The target is 2-amino-4-hydroxy-6-hydroxymethyldihydropteridine pyrophosphokinase from Methylorubrum extorquens: MTRAYLGLGSNIGDKAAMLAGAVEHLAATPGIRVVARSADYRTPPWGDTDQDWFLNAAVAIDTELTPHGLLEVCLSIEAALGRVRERRWGPRVIDIDVLAYEGAQVSDERLVLPHRFVRERAFVLVPLAEIAPDLVIGGETVREALAKLDPSGIERVE

The starting design is a helical minibinder of 91 residues: QSVKKKLKKAIEKFEKDYDKVVKKYPNDPKKLYKAGMKLIRDFYKEIEKLLKEAEDEEEEDEDELDDLFEEAMKILRKNRRILKWGGLRKQ

Modelled complex:
Amino acid sequence: MTRAYLGLGSNIGDKAAMLAGAVEHLAATPGIRVVARSADYRTPPWGDTDQDWFLNAAVAIDTELTPHGLLEVCLSIEAALGRVRERRWGPRVIDIDVLAYEGAQVSDERLVLPHRFVRERAFVLVPLAEIAPDLVIGGETVREALAKLDPSGIERVE
Amino acid sequence: QSVKKKLKKAIEKFEKDYDKVVKKYPNDPKKLYKAGMKLIRDFYKEIEKLLKEAEDEEEEDEDELDDLFEEAMKILRKNRRILKWGGLRKQ
């Protein structure tokens, strides 16, 4: 099994239920073991406190899937959780972003690993630093990358 | 059929309007996010409305309509994710 890191995010509907559902589906997938999950964090999108806030978390997994196989599973879980079950539920969405896959550098039309922008976004680095502060992405640790950003406004959910 | 035509129009309208928003705010991710999410929420509401209409209708091309709903949701999720990352298209 190979270590990989995923970012979870939702900004519409029952956000906590969407993040929990994503973890449940990952854990139920043959060939995936969930190793760690960060707390949920509330993030104002682009610092705009007047918008619906994101709920974000980071997940560490061990997987037997290839990087592209993992991407396909993440997309399938997004589709499953994002289906409209009843007309009264309103919009529901989940993002499951593949951030890093141990020993892999991928750059094709479907997938870039490590994730191209992860080092530039506090909404990903804050939860990722909780579970993997010493993970190296693009030649620097998560801790080092986070130190260069302003995490103001991001709040850990207890 | 009527739902299928409406859904195709909704997809086309969203893509046209979204492209305009992206071009309007190329260097302002906060304004891009705000304007883009308004379009995303409106698009999702239209998809929900059309799903309800489809339940009440007999459709000759039921598989094609299901594929079109799947396409609409993929477009919505993709563009919402792009807005999250600041309007940058590649993962």
């Amino acid at each position: 099994m190979t270590r990989a890191y995923l970012g979870l995010g939702s900004n519409i509907g029952d956000k906590a239920a969407m993040l929990a559902g994503a973890v449940e589906h990952l854990a139920a997938t043959p060939g995936i073991r969930v190793v760690a999950r960060s707390a949920d964090y509330r993030t104002p999108p682009w610092g705009d406190t007047d918008q619906d806030w994101f709920l974000n978390a980071a997940v560490a997994i061990d997987t037997e899937l290839t990087p592209h196989g993992l991407l396909e599973v993440c997309l399938s879980i997004e589709a499953a959780l994002g289906r409209v079950r009843e007309r009264r539920w309103g919009p529901r969405v989940i993002d499951i972003d593949v951030l890093a896959y141990e020993g892999a550098q991928v750059s094709d039309e479907r997938l870039v690993l490590p994730h191209r922008f992860v080092r530039e976004r506090a909404f990903v680095l804050v939860p990722l630093a909780e579970i993997a502060p010493d993970l190296v992405i693009g030649g620097e640790t998560v801790r080092e990358a986070l130190a260069k950003l302003d995490p103001s406004g991001i709040e850990r959910v207890e | 059929q009527s739902v299928k035509k409406k859904l195709k129009k909704a997809i086309e309208k969203f893509e046209k309007d979204y492209d305009k928003v992206v071009k309007k705010y190329p260097n302002d991710p906060k304004k891009l996010y705000k304007a883009g999410m308004k379009l995303i929420r409106d698009f999702y509401k239209e998809i929900e409305k059309l799903l309800k209409e489809a339940e009440d209708e007999e459709e000759e091309d039921e598989d094609e309509l299901d594929d079109l709903f799947e396409e609409a949701m993929k477009i919505l999720r993709k563009n919402r994710r792009i807005l999250k990352w600041g309007g940058l298209r590649k993962q």

The site is built largely from target loops, which present the aromatic rings of Trp46 and Phe117 and the aliphatic side chains of Ile12, Val84, Pro91 and Val93. Target strands contribute Phe54, Asp95 and Asp97, the two aspartates forming an acidic patch with the helical residue Glu78. The binder meets this surface with its second and third helices and the loop that follows them.

All structures here are computed, and each effect is judged from how a predictive model rates the interface, with nothing measured experimentally. Every trial introduces mutations into the current lead, the best binder so far, and is compared with it.

Trial 1 combines K84F and G86M, and predicted affinity decreases sharply. Binder Lys84, on the third helix, lies against target Phe54 and Phe123 and forms salt bridges with Asp95 and Asp97, while binder Gly86 only grazes the target. The mutant cannot be placed with confidence, so its contacts are unknown. Loss of the charge pairing is a plausible cause, although the methionine may also contribute.

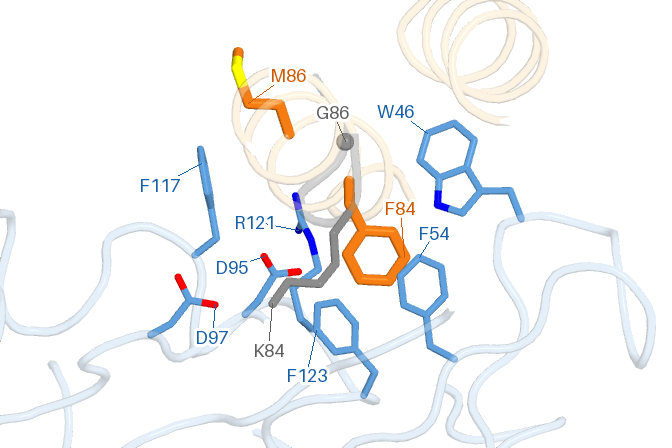
K84F and G86M near target Phe54, Asp95, Asp97 and Phe123, with old side chains in gray, new ones in orange and target residues in blue. Here and below, any dashes link polar atoms that lie close in one sampled model; only those that persist from model to model count as bonds in the text.

With L51E and R80K in trial 2, the modelled interface deteriorates. On the binder's second helix, Leu51 rests against target Val84, whereas glutamate pairs with target Arg83 instead. Binder Lys80 preserves the arginine's hydrogen bond to target Asn11 and its salt bridge to Asp95. Since that exchange is conservative, the lost hydrophobic contact at position 51 is the likelier explanation. The starting design remains the current lead.

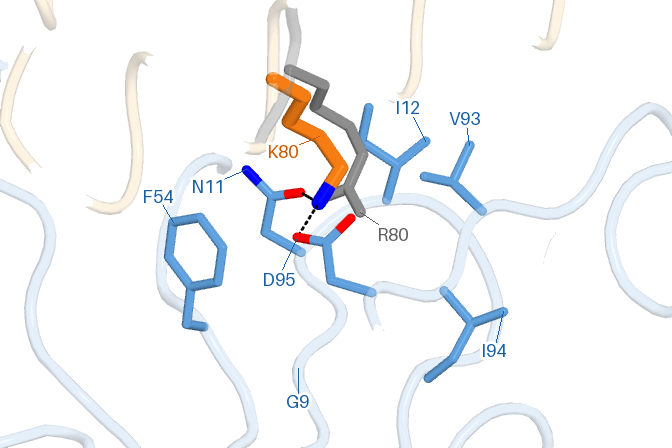
R80K beside target Asn11, Val93 and Asp95.

Trial 3 makes the single mutation G87L, which increases predicted affinity. Gly87, in the binder's terminal loop, has no lasting contact with the target, but leucine reaches the ring of target Phe117. Covering an aromatic face with an aliphatic side chain buries nonpolar surface, which probably explains the gain. The binder's second helix also picks up contacts with target Ile12 and Pro91. G87L is carried forward.

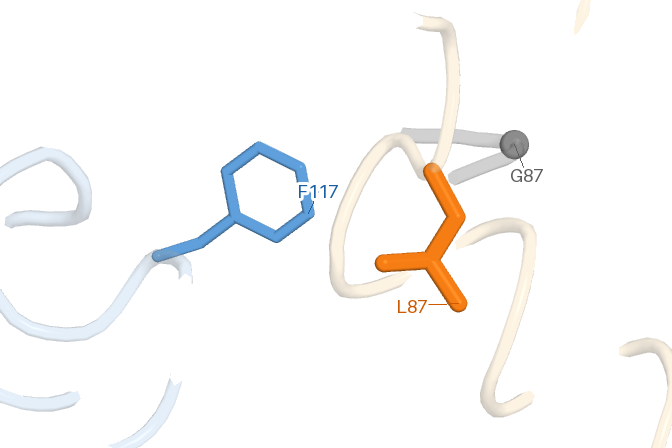
G87L beside target Phe117.

In trial 4, K34Y and F69Y together decrease predicted affinity. Binder Lys34 has no persistent partner, while Tyr34 hydrogen-bonds to the target backbone from Trp46 to Asp48. Binder Tyr69 exchanges the phenylalanine's contact with target Val84 for one with Pro91 and a hydrogen bond to the Gly82 backbone. However, binder Tyr33 comes away from target Pro45 and Phe54. New hydrogen bonds must pay for displacing water, and these may not compensate for the lost packing.

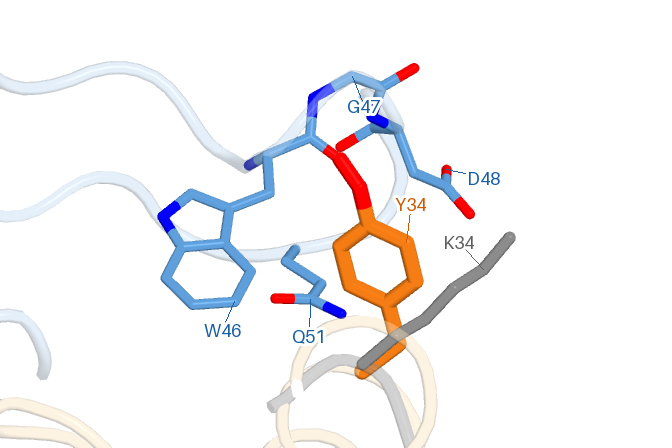
K34Y with target Trp46, Gly47, Asp48 and Gln51.

Trial 5 shortens two side chains of the second helix through P29A and L51V, and the modelled interface deteriorates. Binder Ala29 touches target Trp46 just as proline does. Binder Leu51, however, spans target Val84, Arg87 and Pro91 in the current lead, and valine reaches only Val84. This suggests that length matters at position 51 as well as hydrophobicity, though the paired mutations cannot be separated.

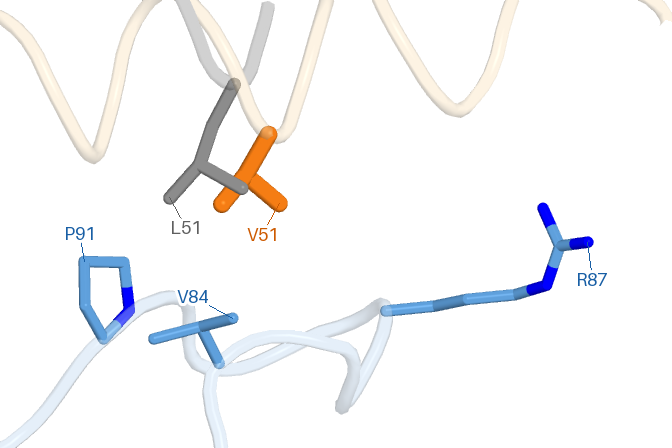
L51V with target Val84, Arg87 and Pro91.

Trial 6 introduces K30V and R81E, bringing a large decrease in predicted affinity. Binder Arg81, on the third helix, forms salt bridges with target Glu78, Asp95 and Asp97. Glutamate removes these and places a negative charge beside both aspartates. Binder Val30 packs against target Trp46, which the lysine only brushes, but this is probably little compensation for turning attraction into repulsion.

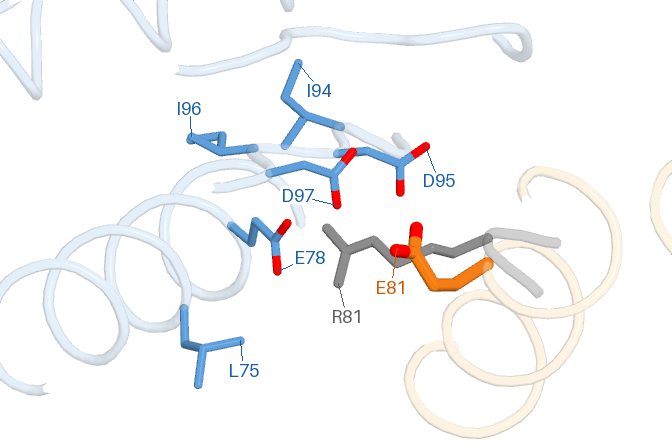
R81E facing target Glu78, Asp95 and Asp97.

When R41K and R80V are made in trial 7, the modelled interface improves slightly. Binder Lys41 loses the arginine's salt bridge to target Asp52. Binder Val80 gives up polar bonds to target Asn11 and Asp95, but still packs against Asn11 and Val93 and adds Phe54. A compact nonpolar group may suit this spot, particularly with other binder cations already serving the acidic patch. Both mutations join G87L in the current lead.

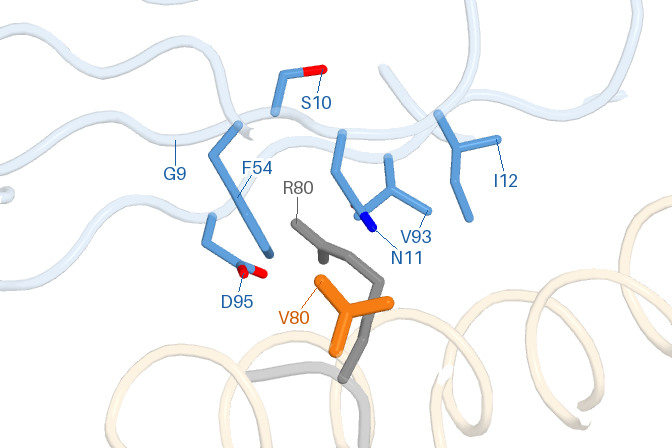
R80V among target Asn11, Phe54, Val93 and Asp95.

Trial 8 alters the terminal loop with G86L and L88P, leaving predicted affinity essentially unchanged. Binder Leu86, like the glycine before it, only skims target Trp46. Binder Pro88 does settle against that ring, where Leu88 has no stable contact, but binder Pro29 leaves it. The gains and losses may simply cancel, and neither mutation is kept.

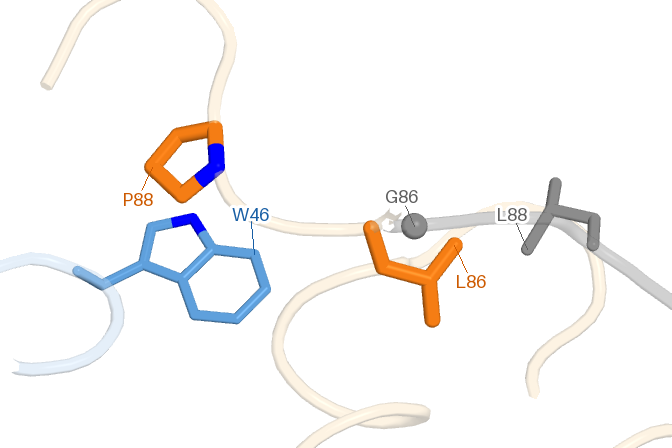
G86L and L88P near target Trp46, with the old binder overlaid on the new pose.

In trial 9 the mutations are V80R and L87S, and predicted affinity decreases. The restored binder Arg80 regains its bonds to target Asn11 and Asp95. Binder Ser87 still touches target Phe117, but a small polar side chain should cover the ring less well than leucine. Either mutation could be responsible; recovering a salt bridge is evidently not enough to make the pair favorable.

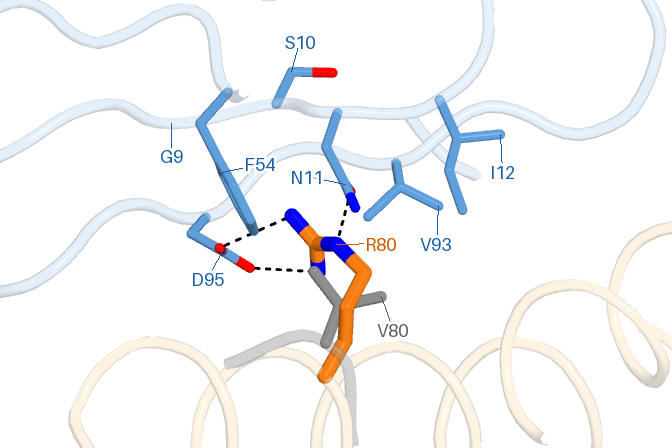
V80R beside target Asn11, Phe54, Val93 and Asp95.

Under E70N and L88P, in trial 10, the modelled interface deteriorates. Neither original residue holds a consistent target contact in the current lead. Asn70, on the binder's third helix, now touches target Arg83 and hydrogen-bonds to the Val84 backbone, while binder Pro88 finds no partner. Meanwhile binder Leu51 loses target Pro91, and binder Met73 loses target Val84. A polar contact seems to come at the expense of neighboring hydrophobic ones.

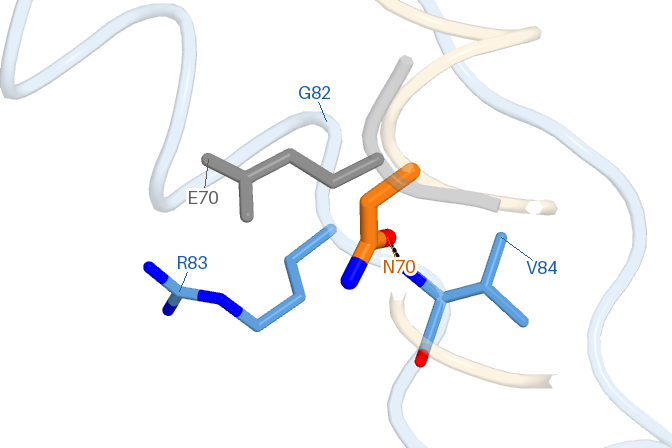
E70N alongside target Gly82, Arg83 and Val84.

Trial 11 pairs D66Y with R81E, and predicted affinity decreases steeply. Binder Tyr66 lies against target Val84 and Arg85 but forfeits the aspartate's salt bridge to Arg85. Binder Glu81 again confronts target Asp95 and Asp97. Two large losses now share R81E with different companions, which strongly suggests that the charge reversal is the main cause.

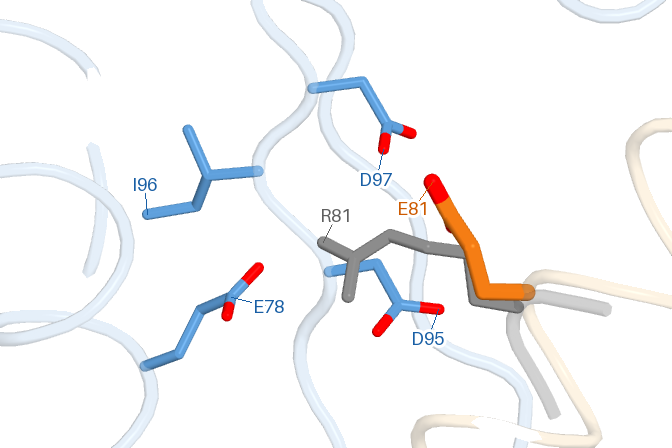
R81E near target Glu78, Asp95, Ile96 and Asp97.

Trial 12 tests L51V with G86W; the modelled interface deteriorates. Binder Val51 keeps target Val84 but again falls short of Pro91. Binder Trp86 reaches target Phe117, which glycine does not, yet the backbone of binder Leu83 loses its hydrogen bond to target Trp46. The result fits a preference for leucine at position 51, although the bulky tryptophan may disturb the fit too.

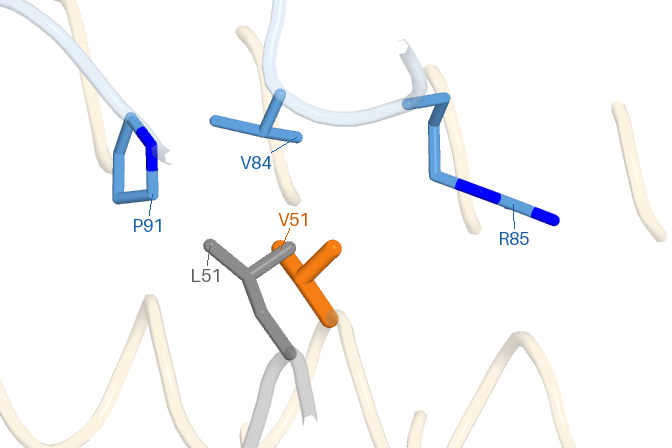
L51V with target Val84, Arg85 and Pro91.

With P29D and I40V in trial 13, predicted affinity increases. Both lie on the binder's second helix. Asp29 drops the proline's contact with target Trp46, and binder Val40, like isoleucine, scarcely meets target Ile12, so the local contacts do not explain the gain. Elsewhere, binder Met37 meets target Phe54, binder Lys90 meets target Phe117, and the backbone of binder Arg81 hydrogen-bonds to target Asp95, perhaps through a small shift in pose. Both mutations enter the current lead.

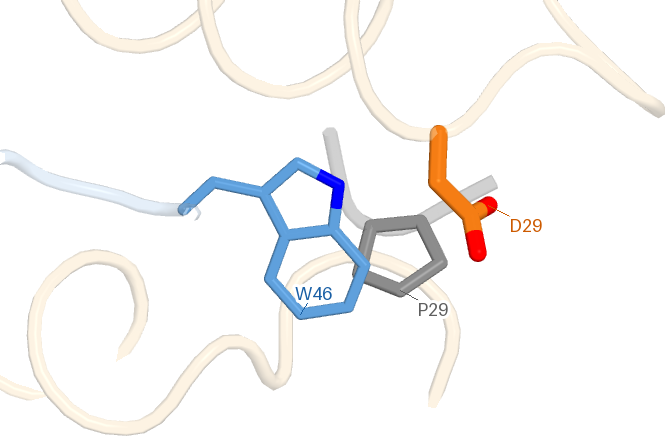
P29D near target Trp46.

In trial 14, V80R and L87V decrease predicted affinity. Binder Arg80 again bonds to target Asn11 and Asp95, but this time lacks the valine's contact with Phe54. Binder Val87 stays on target Phe117, with less nonpolar surface to offer than leucine. As in trial 9, the two positions change together, so their individual shares are unknown.

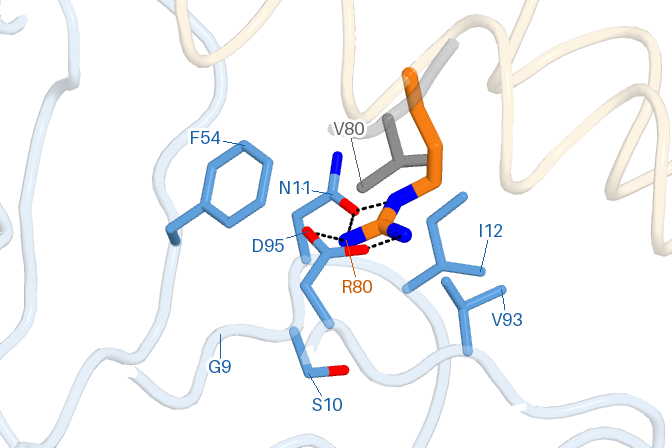
V80R among target Asn11, Phe54, Val93 and Asp95.

Trial 15 makes V22A and G86L, and predicted affinity holds about steady. Position 22, on the binder's first helix, has no lasting target contact as either valine or alanine. Binder Leu86 once more only grazes target Trp46, much as glycine does, so the added bulk appears to find little use. The current lead is retained.

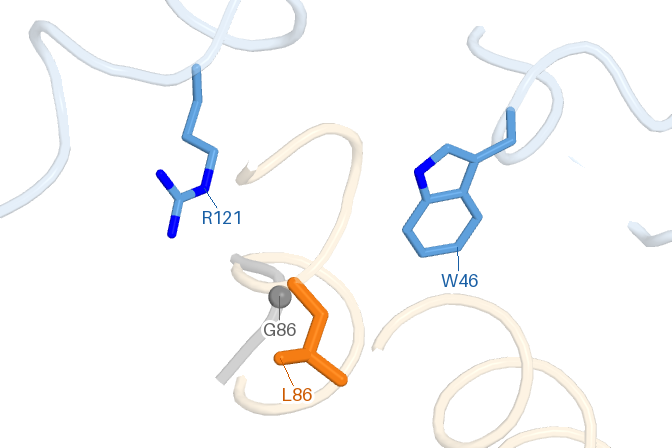
G86L near target Trp46 and Arg121.

The best design is the one from trial 13, carrying P29D, I40V, R41K, R80V and G87L. Its interface is modelled with confidence, and its predicted affinity is far above that of the start. Its sequence is: QSVKKKLKKAIEKFEKDYDKVVKKYPNDDKKLYKAGMKLVKDFYKEIEKLLKEAEDEEEEDEDELDDLFEEAMKILRKNVRILKWGLLRKQ

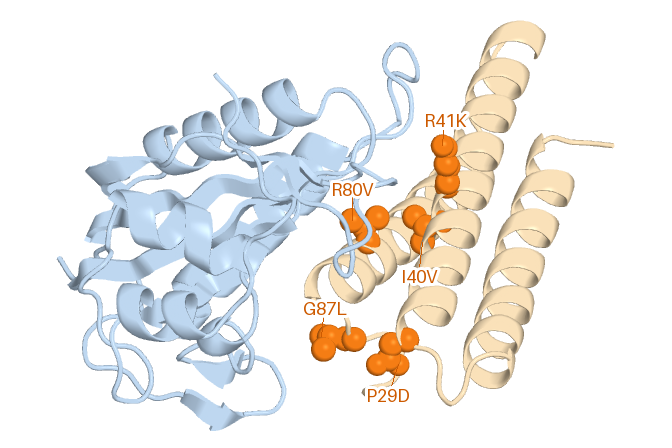
The whole final complex, with the target in pale blue, the binder in pale orange and side chains that differ from the start as orange spheres.

Against this target, the predictions favor positive charge at the acidic patch, flanked by hydrophobic packing. Binder Arg81 pairs with target Glu78, Asp95 and Asp97, while binder Lys84 pairs with target Asp97 and lies against Phe54 and Phe123. Binder Trp85 nestles among target His115, Phe117, Arg121 and Phe123, suggesting a place for a large aromatic, though no trial varies it.

Around this center, the predictions favor leucine at binder position 87 to cover target Phe117, the only gain traced to a single mutation. With less certainty, they favor binder Leu51, long enough to span target Val84 and Pro91, and the compact binder Val80 against target Phe54 and Val93. The changes to avoid are an acid at binder position 81, loss of the cation at 84, smaller or polar replacements for the leucines at 51 and 87, and new polar contacts that displace existing hydrophobic packing.